# Side-chain swaps in a minibinder against a bacterial four helix bundle protein

The target was a bacterial four helix bundle protein.

Target sequence: MKLEELKVYQISMDLADEVHDLVTQWDHFYKYSTAQQLLDAADSISANISEGFGRFHFKDHKNFLYFSRGSLFETKTWLTKAYRRNLITEEKFNELIEKYNSLGIKLNNYINSIGPKNS

Starting minibinder: SLLQAKAEELKAAIDLDPDWLGTINSLADTGAEKFAKTNPKEGREFARLGEKLFILIQDADEPVTKEDVIAVMEEVLAED

In silico complex, binder last:
């Protein structure tokens, strides 16, 4: 099994690219504040998935997936802040929130699928 | 079959194991490895279970339920 075949990894990478393309158009003031926080959170979702994937022990694997889930909630929070600060339209905000909610369902299924390896 | 016996055991215990999906997924992996040489038909059943569970988990747009997993186990048992 390759990391690149994991759908939660693929989707989190693609969504972070969408966020990157969104925030690169923002005014300079917001690039080093709201944009940086949002993009850091979005990038951390896939980064934590990949770090957990490299772990042999299932408890370590799950812990990094919990961190990834935390970063997903942080991403939704920064999207909400960006919307409240008029940096994104209501339509784009709703679109991204729905995509991150859908990712959250898949991430939870993946977390729940990780179990002890008996030898 | 060993998978058939385990499937009935897991169906009976599913509500009692808070980690039931991880338990079933691990059963598929360990069963496929353990029986590959000694009981090849049994080993292939566990391998098919693991493959179908992975597809289910990757493709689901809703929380995976015990009914979803039971259906996958029954599908594997029906195939040989």
């Amino acid at each position: 099994m390759k990391l690149e075949e994991l759908k939660v990894y693929q989707i989190s990478m693609d969504l972070a690219d969408e966020v990157h393309d969104l925030v690169t158009q923002w005014d300079h003031f917001y690039k080093y504040s709201t944009a940086q926080q949002l993009l850091d959170a979005a990038d951390s979702i896939s980064a934590n998935i990949s770090e957990g994937f490299g772990r042999f022990h299932f408890k370590d694997h799950k812990n990094f997936l919990y961190f990834s889930r935390g970063s997903l909630f942080e991403t939704k929070t920064w999207l909400t802040k960006a919307y409240r600060r008029n940096l994104i339209t209501e339509e784009k905000f709703n679109e991204l929130i729905e995509k991150y909610n859908s990712l959250g369902i898949k991430l939870n299924n993946y977390i729940n699928s990780i179990g002890p390896k008996n030898s | 079959s060993l998978l058939q016996a385990k499937a009935e055991e897991l169906k009976a215990a599913i509500d009692l194991d808070p980690d039931w999906l991880g338990t079933i997924n691990s059963l598929a992996d360990t069963g496929a490895e353990k029986f590959a040489k000694t009981n090849p038909k049994e080993g292939r059943e566990f391998a098919r279970l693991g493959e179908k569970l992975f597809i289910l988990i990757q493709d689901a747009d809703e929380p995976v339920t015990k009914e979803d997993v039971i259906a996958v186990m029954e599908e594997v048992l029906a195939e040989d």

Every structure and every effect on binding described here was computed rather than measured.

## L21S, D61W and V64N

The bottom line on L21S, D61W and V64N was far poorer predicted binding. In the starting binder, L21 on helix 2 rested against target N112 and S113. In a binder loop, D61 formed a salt bridge with target K106, while V64 packed against target N109 and hydrogen-bonded to it through its own backbone. With two hydrophobic side chains and a charge gone, the design could not be placed reliably, and no single swap could be blamed.

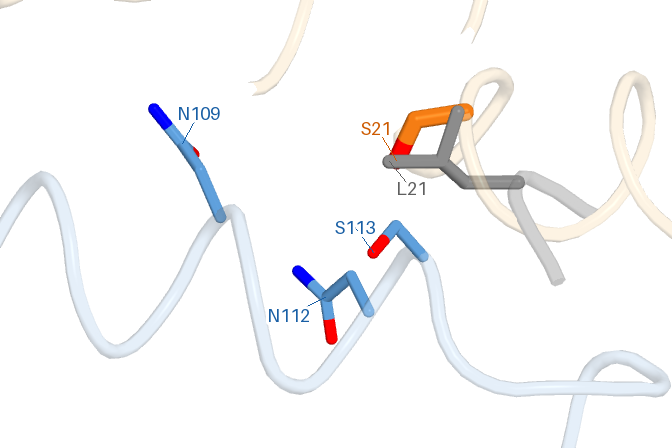
L21S beside target N109, N112 and S113, with the old side chain in gray, the new one in orange and target residues in blue. Dashes in these pictures mark polar contacts in a single prediction; the discussion ignores those that don't recur across predictions.

## N25D

The N25D variant was dropped, as it was predicted to bind worse. Binder N25, on helix 2, had hydrogen-bonded to the backbone of target S113, which aspartate only grazed. Unlike asparagine, aspartate cannot donate a hydrogen bond, and its charge may have been unwelcome near a backbone carbonyl.

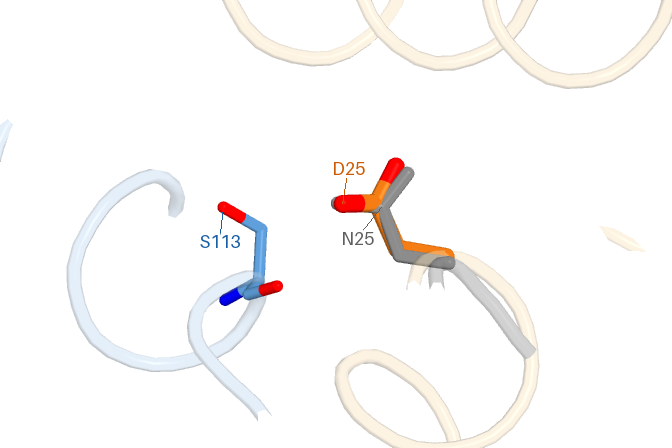
N25D beside target S113.

## L27Q

For predicted binding, L27Q was beneficial, and this design became the incumbent. Neither leucine nor glutamine at this helix 2 position kept a steady contact with the target, so the contacts did not explain the gain.

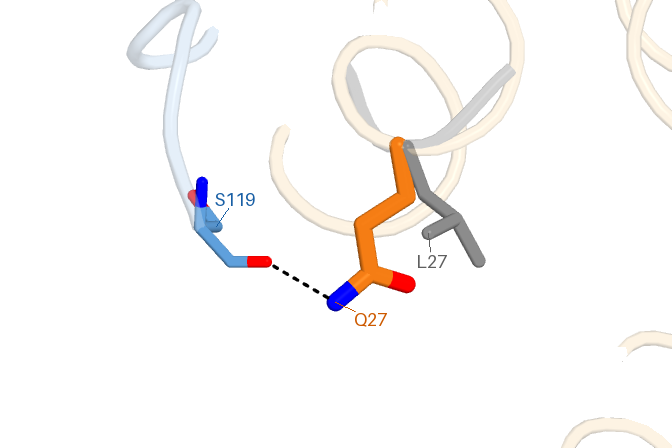
L27Q shown with target S119.

## E62N

E62N came down to far poorer predicted binding. Binder loop residue E62 had hydrogen-bonded to target N109 through its backbone, which asparagine could in principle also do, yet the variant had no dependable binding position. Perhaps glutamate mattered for the loop's shape or charge.

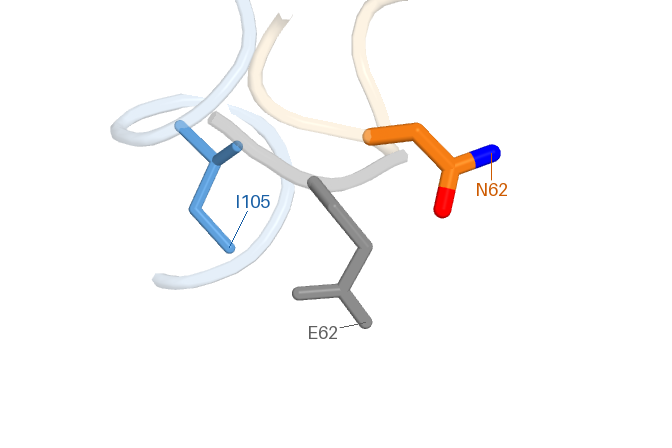
E62N laid onto the earlier design's pose, with target I105.

## Q27H

The Q27H variant was one to drop, with weaker expected binding. Histidine, like glutamine, made no lasting contact with the target, leaving the difference unexplained. The incumbent kept Q27.

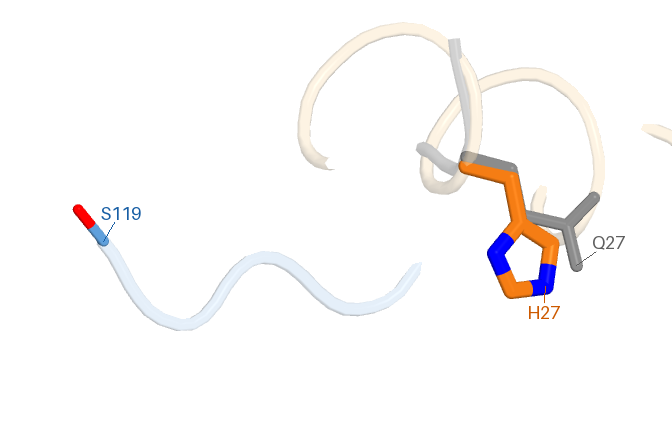
Q27H shown with target S119.

## L21A

For modelled binding, L21A was detrimental. Leucine had lain against target N112 and S113, while alanine scarcely reached them. A lone methyl group was probably too small to cover this patch.

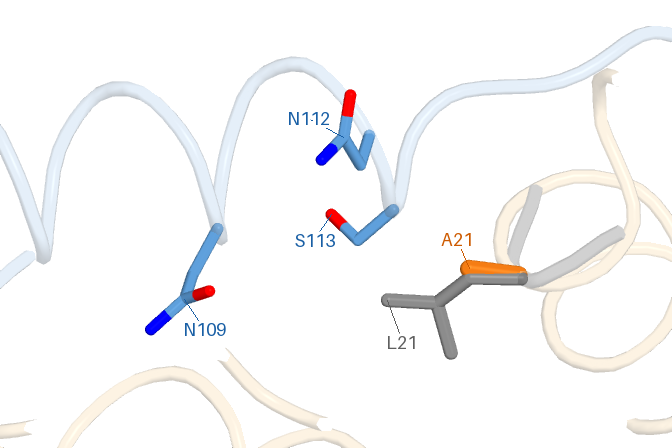
L21A beside target N109, N112 and S113.

## L21I

The verdict on L21I was poorer predicted binding. Isoleucine held on to target S113 but lost N112, although binder I57 picked up target Y110. Isoleucine matches leucine in size but branches closer to the backbone, suggesting that shape mattered here as well as bulk.

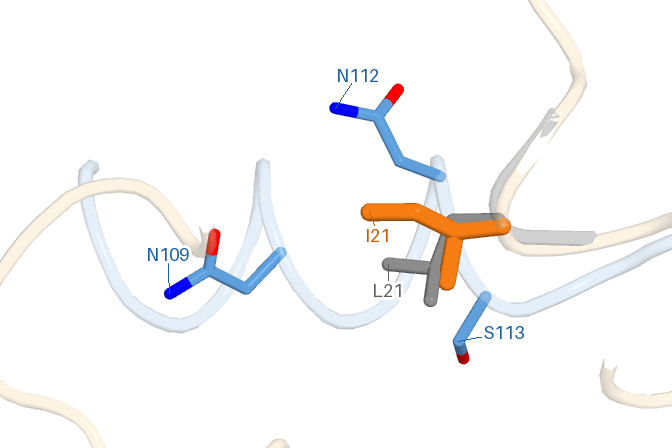
L21I beside target N109, N112 and S113.

## N25V, D61A and V64R

The variant with N25V, D61A and V64R was discarded, as it was predicted to bind far worse. No trustworthy complex emerged. The swaps removed the side chains that had hydrogen-bonded to target S113, paired with K106 and packed against N109. The earlier triple swap also altered binder D61 and V64, which cast suspicion on the loop changes without isolating either.

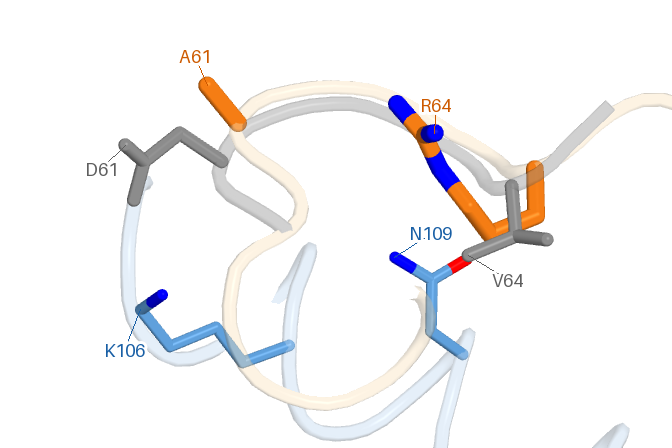
V64R and D61A beside target K106 and N109.

## N25S

For predicted binding, N25S was about neutral, and the incumbent stayed. The shorter serine only brushed target S113, giving up asparagine's hydrogen bond. Binder S26 also lost its bond to the backbone of target G115, but binder F54 gained packing against target L6, which may have compensated.

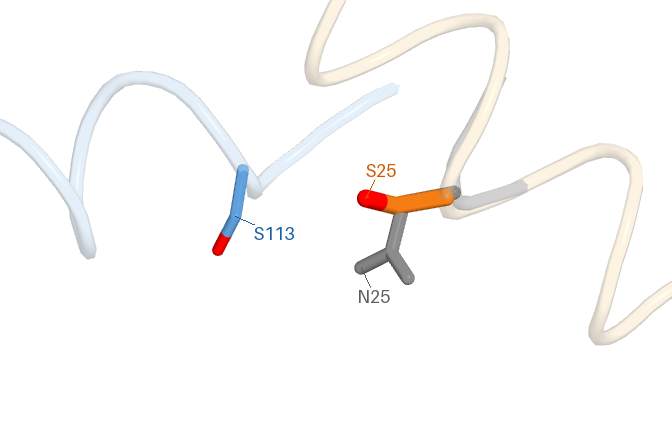
N25S beside target S113.

## L21F, T30G and I57V

The bottom line on L21F, T30G and I57V was improved predicted binding, and all three joined Q27 in the incumbent. Binder F21 covered target N112 and S113 as leucine had, now with a broad aromatic ring. On helix 3, V57 kept target N109 and traded S113 for Y110. On helix 2, G30 gave up threonine's faint contact with target N118.

Elsewhere, binder F54 gained target L6, binder S26 lost its bond to target G115, and binder D59 lost both its salt bridge to target K7 and its backbone bond to K106. Better packing may have outweighed those polar losses, but no swap could take sole credit.

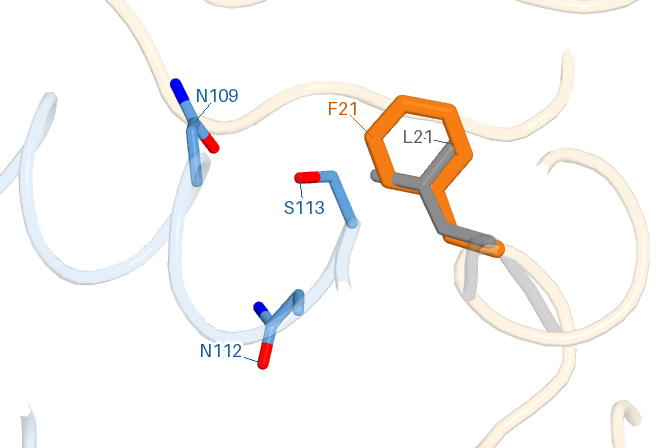
L21F beside target N109, N112 and S113.

## N25S, K41R and M73L

The N25S, K41R and M73L variant was dropped for weaker computed binding. In the incumbent, N25 now only grazed target S113, and serine restored a hydrogen bond to that backbone. Binder S26 and P63 also gained packing against target G115 and I105, respectively. Binder positions 41 (helix 3) and 73 (helix 4) had no steady target contact before or after, so the contacts did not account for the decline.

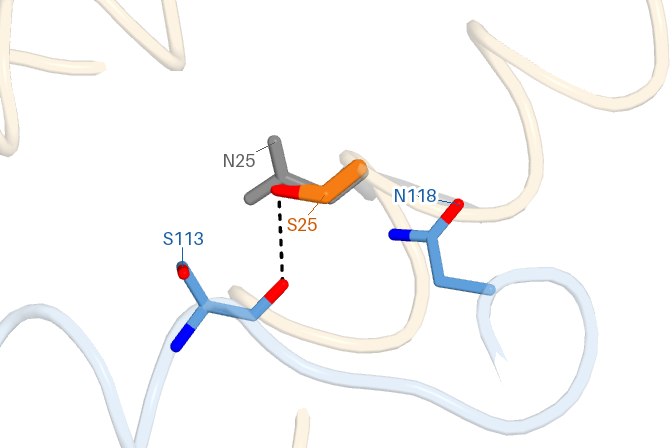
N25S with target S113 and N118.

## S26I

For predicted binding, S26I was severely detrimental. Serine on helix 2 had hydrogen-bonded to the backbone of target P116, whereas isoleucine found no stable partner. The binder shifted: V57 gained target S113, but F21's packing and G22's backbone bond to target N112 were both lost. A bulky, branched side chain probably did not fit so close to the target's C-terminal tail.

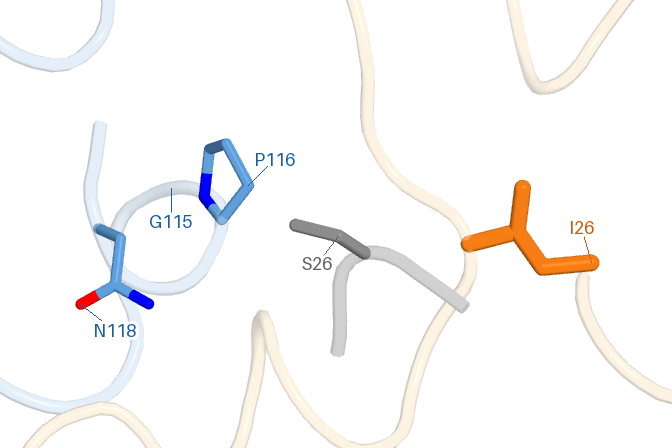
S26I with target G115, P116 and N118.

## F21L, V57I and A60S

Together, F21L, V57I and A60S meant poorer predicted binding. Binder L21 still touched target N112 and S113, and loop residue S60 kept alanine's backbone bond to target K106. Binder I57 moved from target Y110 back to S113, and F54 lost target L6. Binder D59 regained its links to target K7 and K106, which evidently were not enough to rescue the design.

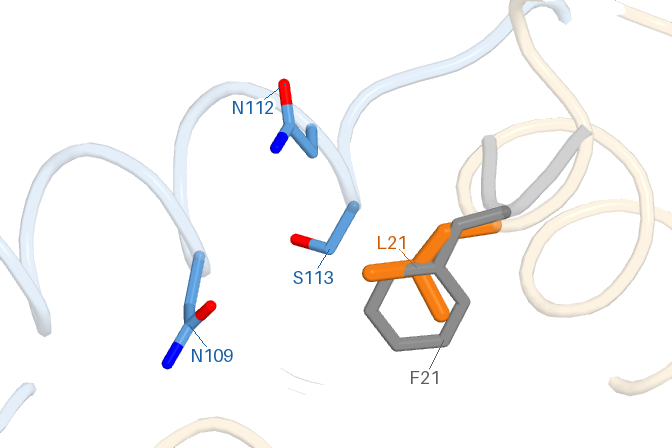
F21L beside target N109, N112 and S113.

## G22S, E42D and V57I

The G22S, E42D and V57I variant was set aside, as it was expected to bind worse. On helix 2, S22 kept glycine's backbone-to-backbone bond with target N112 and added packing against S113 and I114. Binder position 42, on helix 3, made no steady contact either way, and I57 exchanged target N109 for S113.

As in the previous design, binder D59 regained target K7 while F54 lost target L6. That made the shared V57I a suspect, though it was not tested alone.

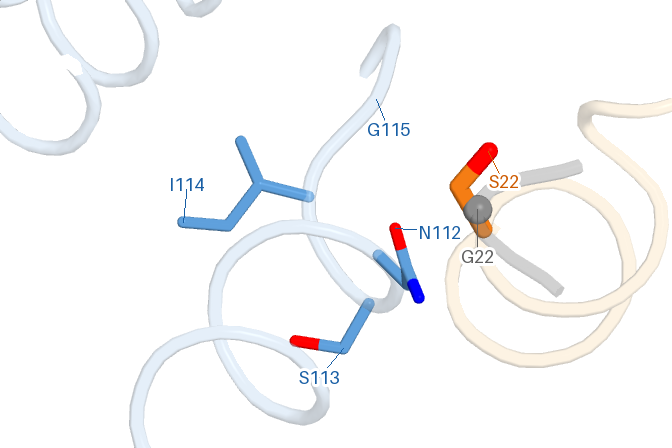
G22S beside target N112, S113, I114 and G115.

## F54V

For modelled binding, F54V was roughly neutral, so F54 stayed. The smaller valine on helix 3 kept target M1 but lost L6. Binder Q58 gained packing against both, and moved its hydrogen bond from the backbone of target K7 to that of E5, plausibly making up for the missing ring.

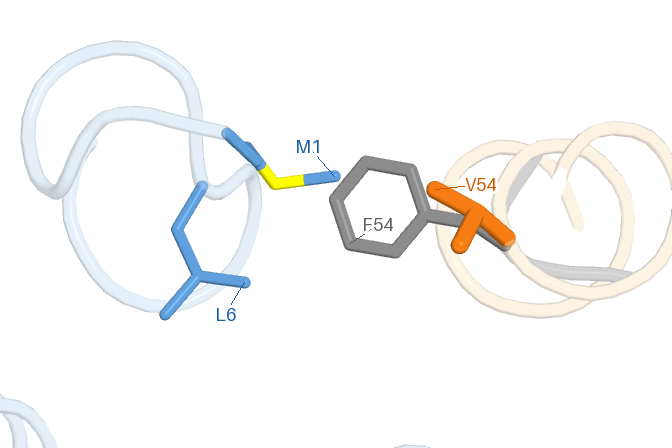
F54V beside target M1 and L6.

## N25S on the F21 incumbent

The bottom line on N25S alone was essentially unchanged predicted binding, and it was not adopted. Serine again bonded to the backbone of target S113, while binder S26 and P63 gained target G115 and I105. This suggested that the earlier decline alongside K41R and M73L involved one or both of those swaps.

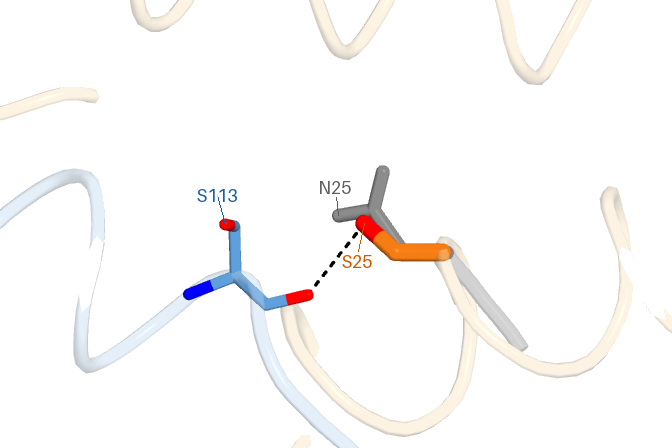
N25S next to target S113.

## N25S, S26G and D59E

The N25S, S26G and D59E variant was a keeper, predicted to bind better, and became the incumbent. Binder S25 packed against target S113 and hydrogen-bonded to its backbone. Binder G26 gave up serine's bond to target P116 and only skimmed G115 through K117. On helix 3, D59 had lightly touched target K7 and K106, and E59 brushed just K106.

Further along helix 2, binder D29 and E33 now packed against target K117, with E33 forming a salt bridge. Glycine may have made room for the tail to settle beside these acidic residues. N25S alone had been neutral, but the contributions of the swaps in this combination could not be separated.

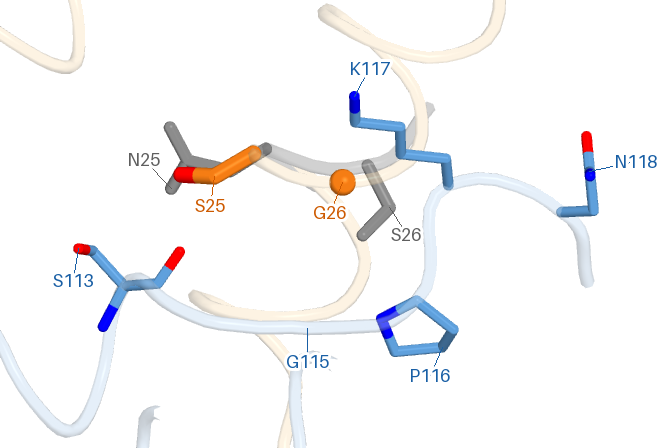
S26G and N25S with target S113, G115, P116, K117 and N118.

## G30Y, E33P and V57Y

For predicted binding, the combination of G30Y, E33P and V57Y was strongly detrimental. Binder Y30 packed against target K117 and N118, Y57 added target S113, and E59 gained bonds to target K7 and K106. However, P33 lost glutamate's packing and salt bridge with target K117, and binder F54 and P63 lost target L6 and I105. Proline may also have distorted helix 2, or the tyrosines may have crowded the interface.

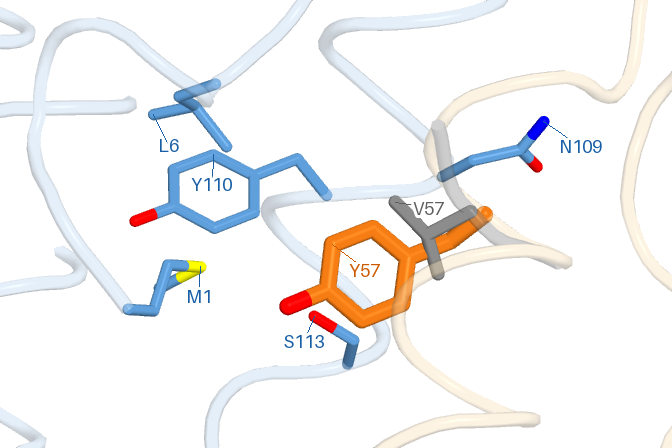
V57Y with target M1, L6, N109, Y110 and S113.

## The final design

The best design carried L21F, N25S, S26G, L27Q, T30G, I57V and D59E. It was predicted to bind far better than the starting binder, with a confidently modelled interface.

Final sequence: SLLQAKAEELKAAIDLDPDWFGTISGQADGGAEKFAKTNPKEGREFARLGEKLFILVQEADEPVTKEDVIAVMEEVLAED

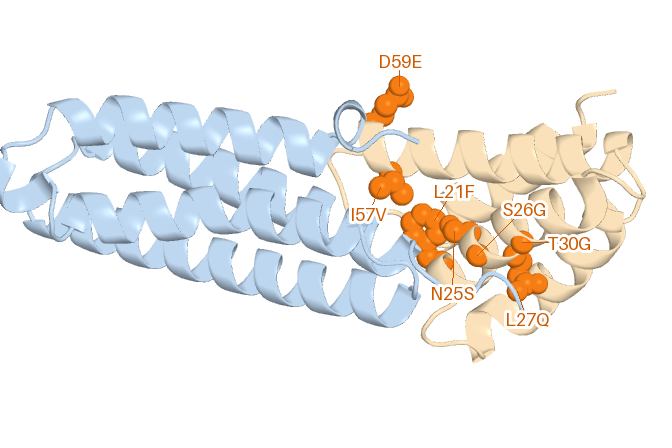
The whole final complex, with the target in pale blue, the binder in pale orange and side chains that differ from the start as orange spheres.

## What this target wants from a binder

Along binder helix 2, the predictions favored a large hydrophobic residue at position 21 over target N112 and S113: phenylalanine featured in the best design, and leucine beat alanine and isoleucine. They also favored glycine at 22, bonded to the backbone of target N112, an uncharged hydrogen-bonding residue at 25 beside target S113, a tiny residue at 26, and acidic D29 and E33 around target K117. Glutamine did best at binder position 27, for reasons the contacts did not reveal.

On helix 3, the favored arrangement put phenylalanine or valine at 54 near target M1, a compact valine at 57 against target N109 and Y110, and Q58 between target K7 and K106. The binder loop from A60 to V64 was best left intact, with its backbone bonds to target K106 and N109, the D61 salt bridge, and the packing of P63 and V64.

The predictions argued against aspartate at binder position 25, bulk at 26 and asparagine at 62, and, less directly, against proline within helix 2. Extra contacts alone were a poor guide, since several designs gained them and were still predicted to bind worse.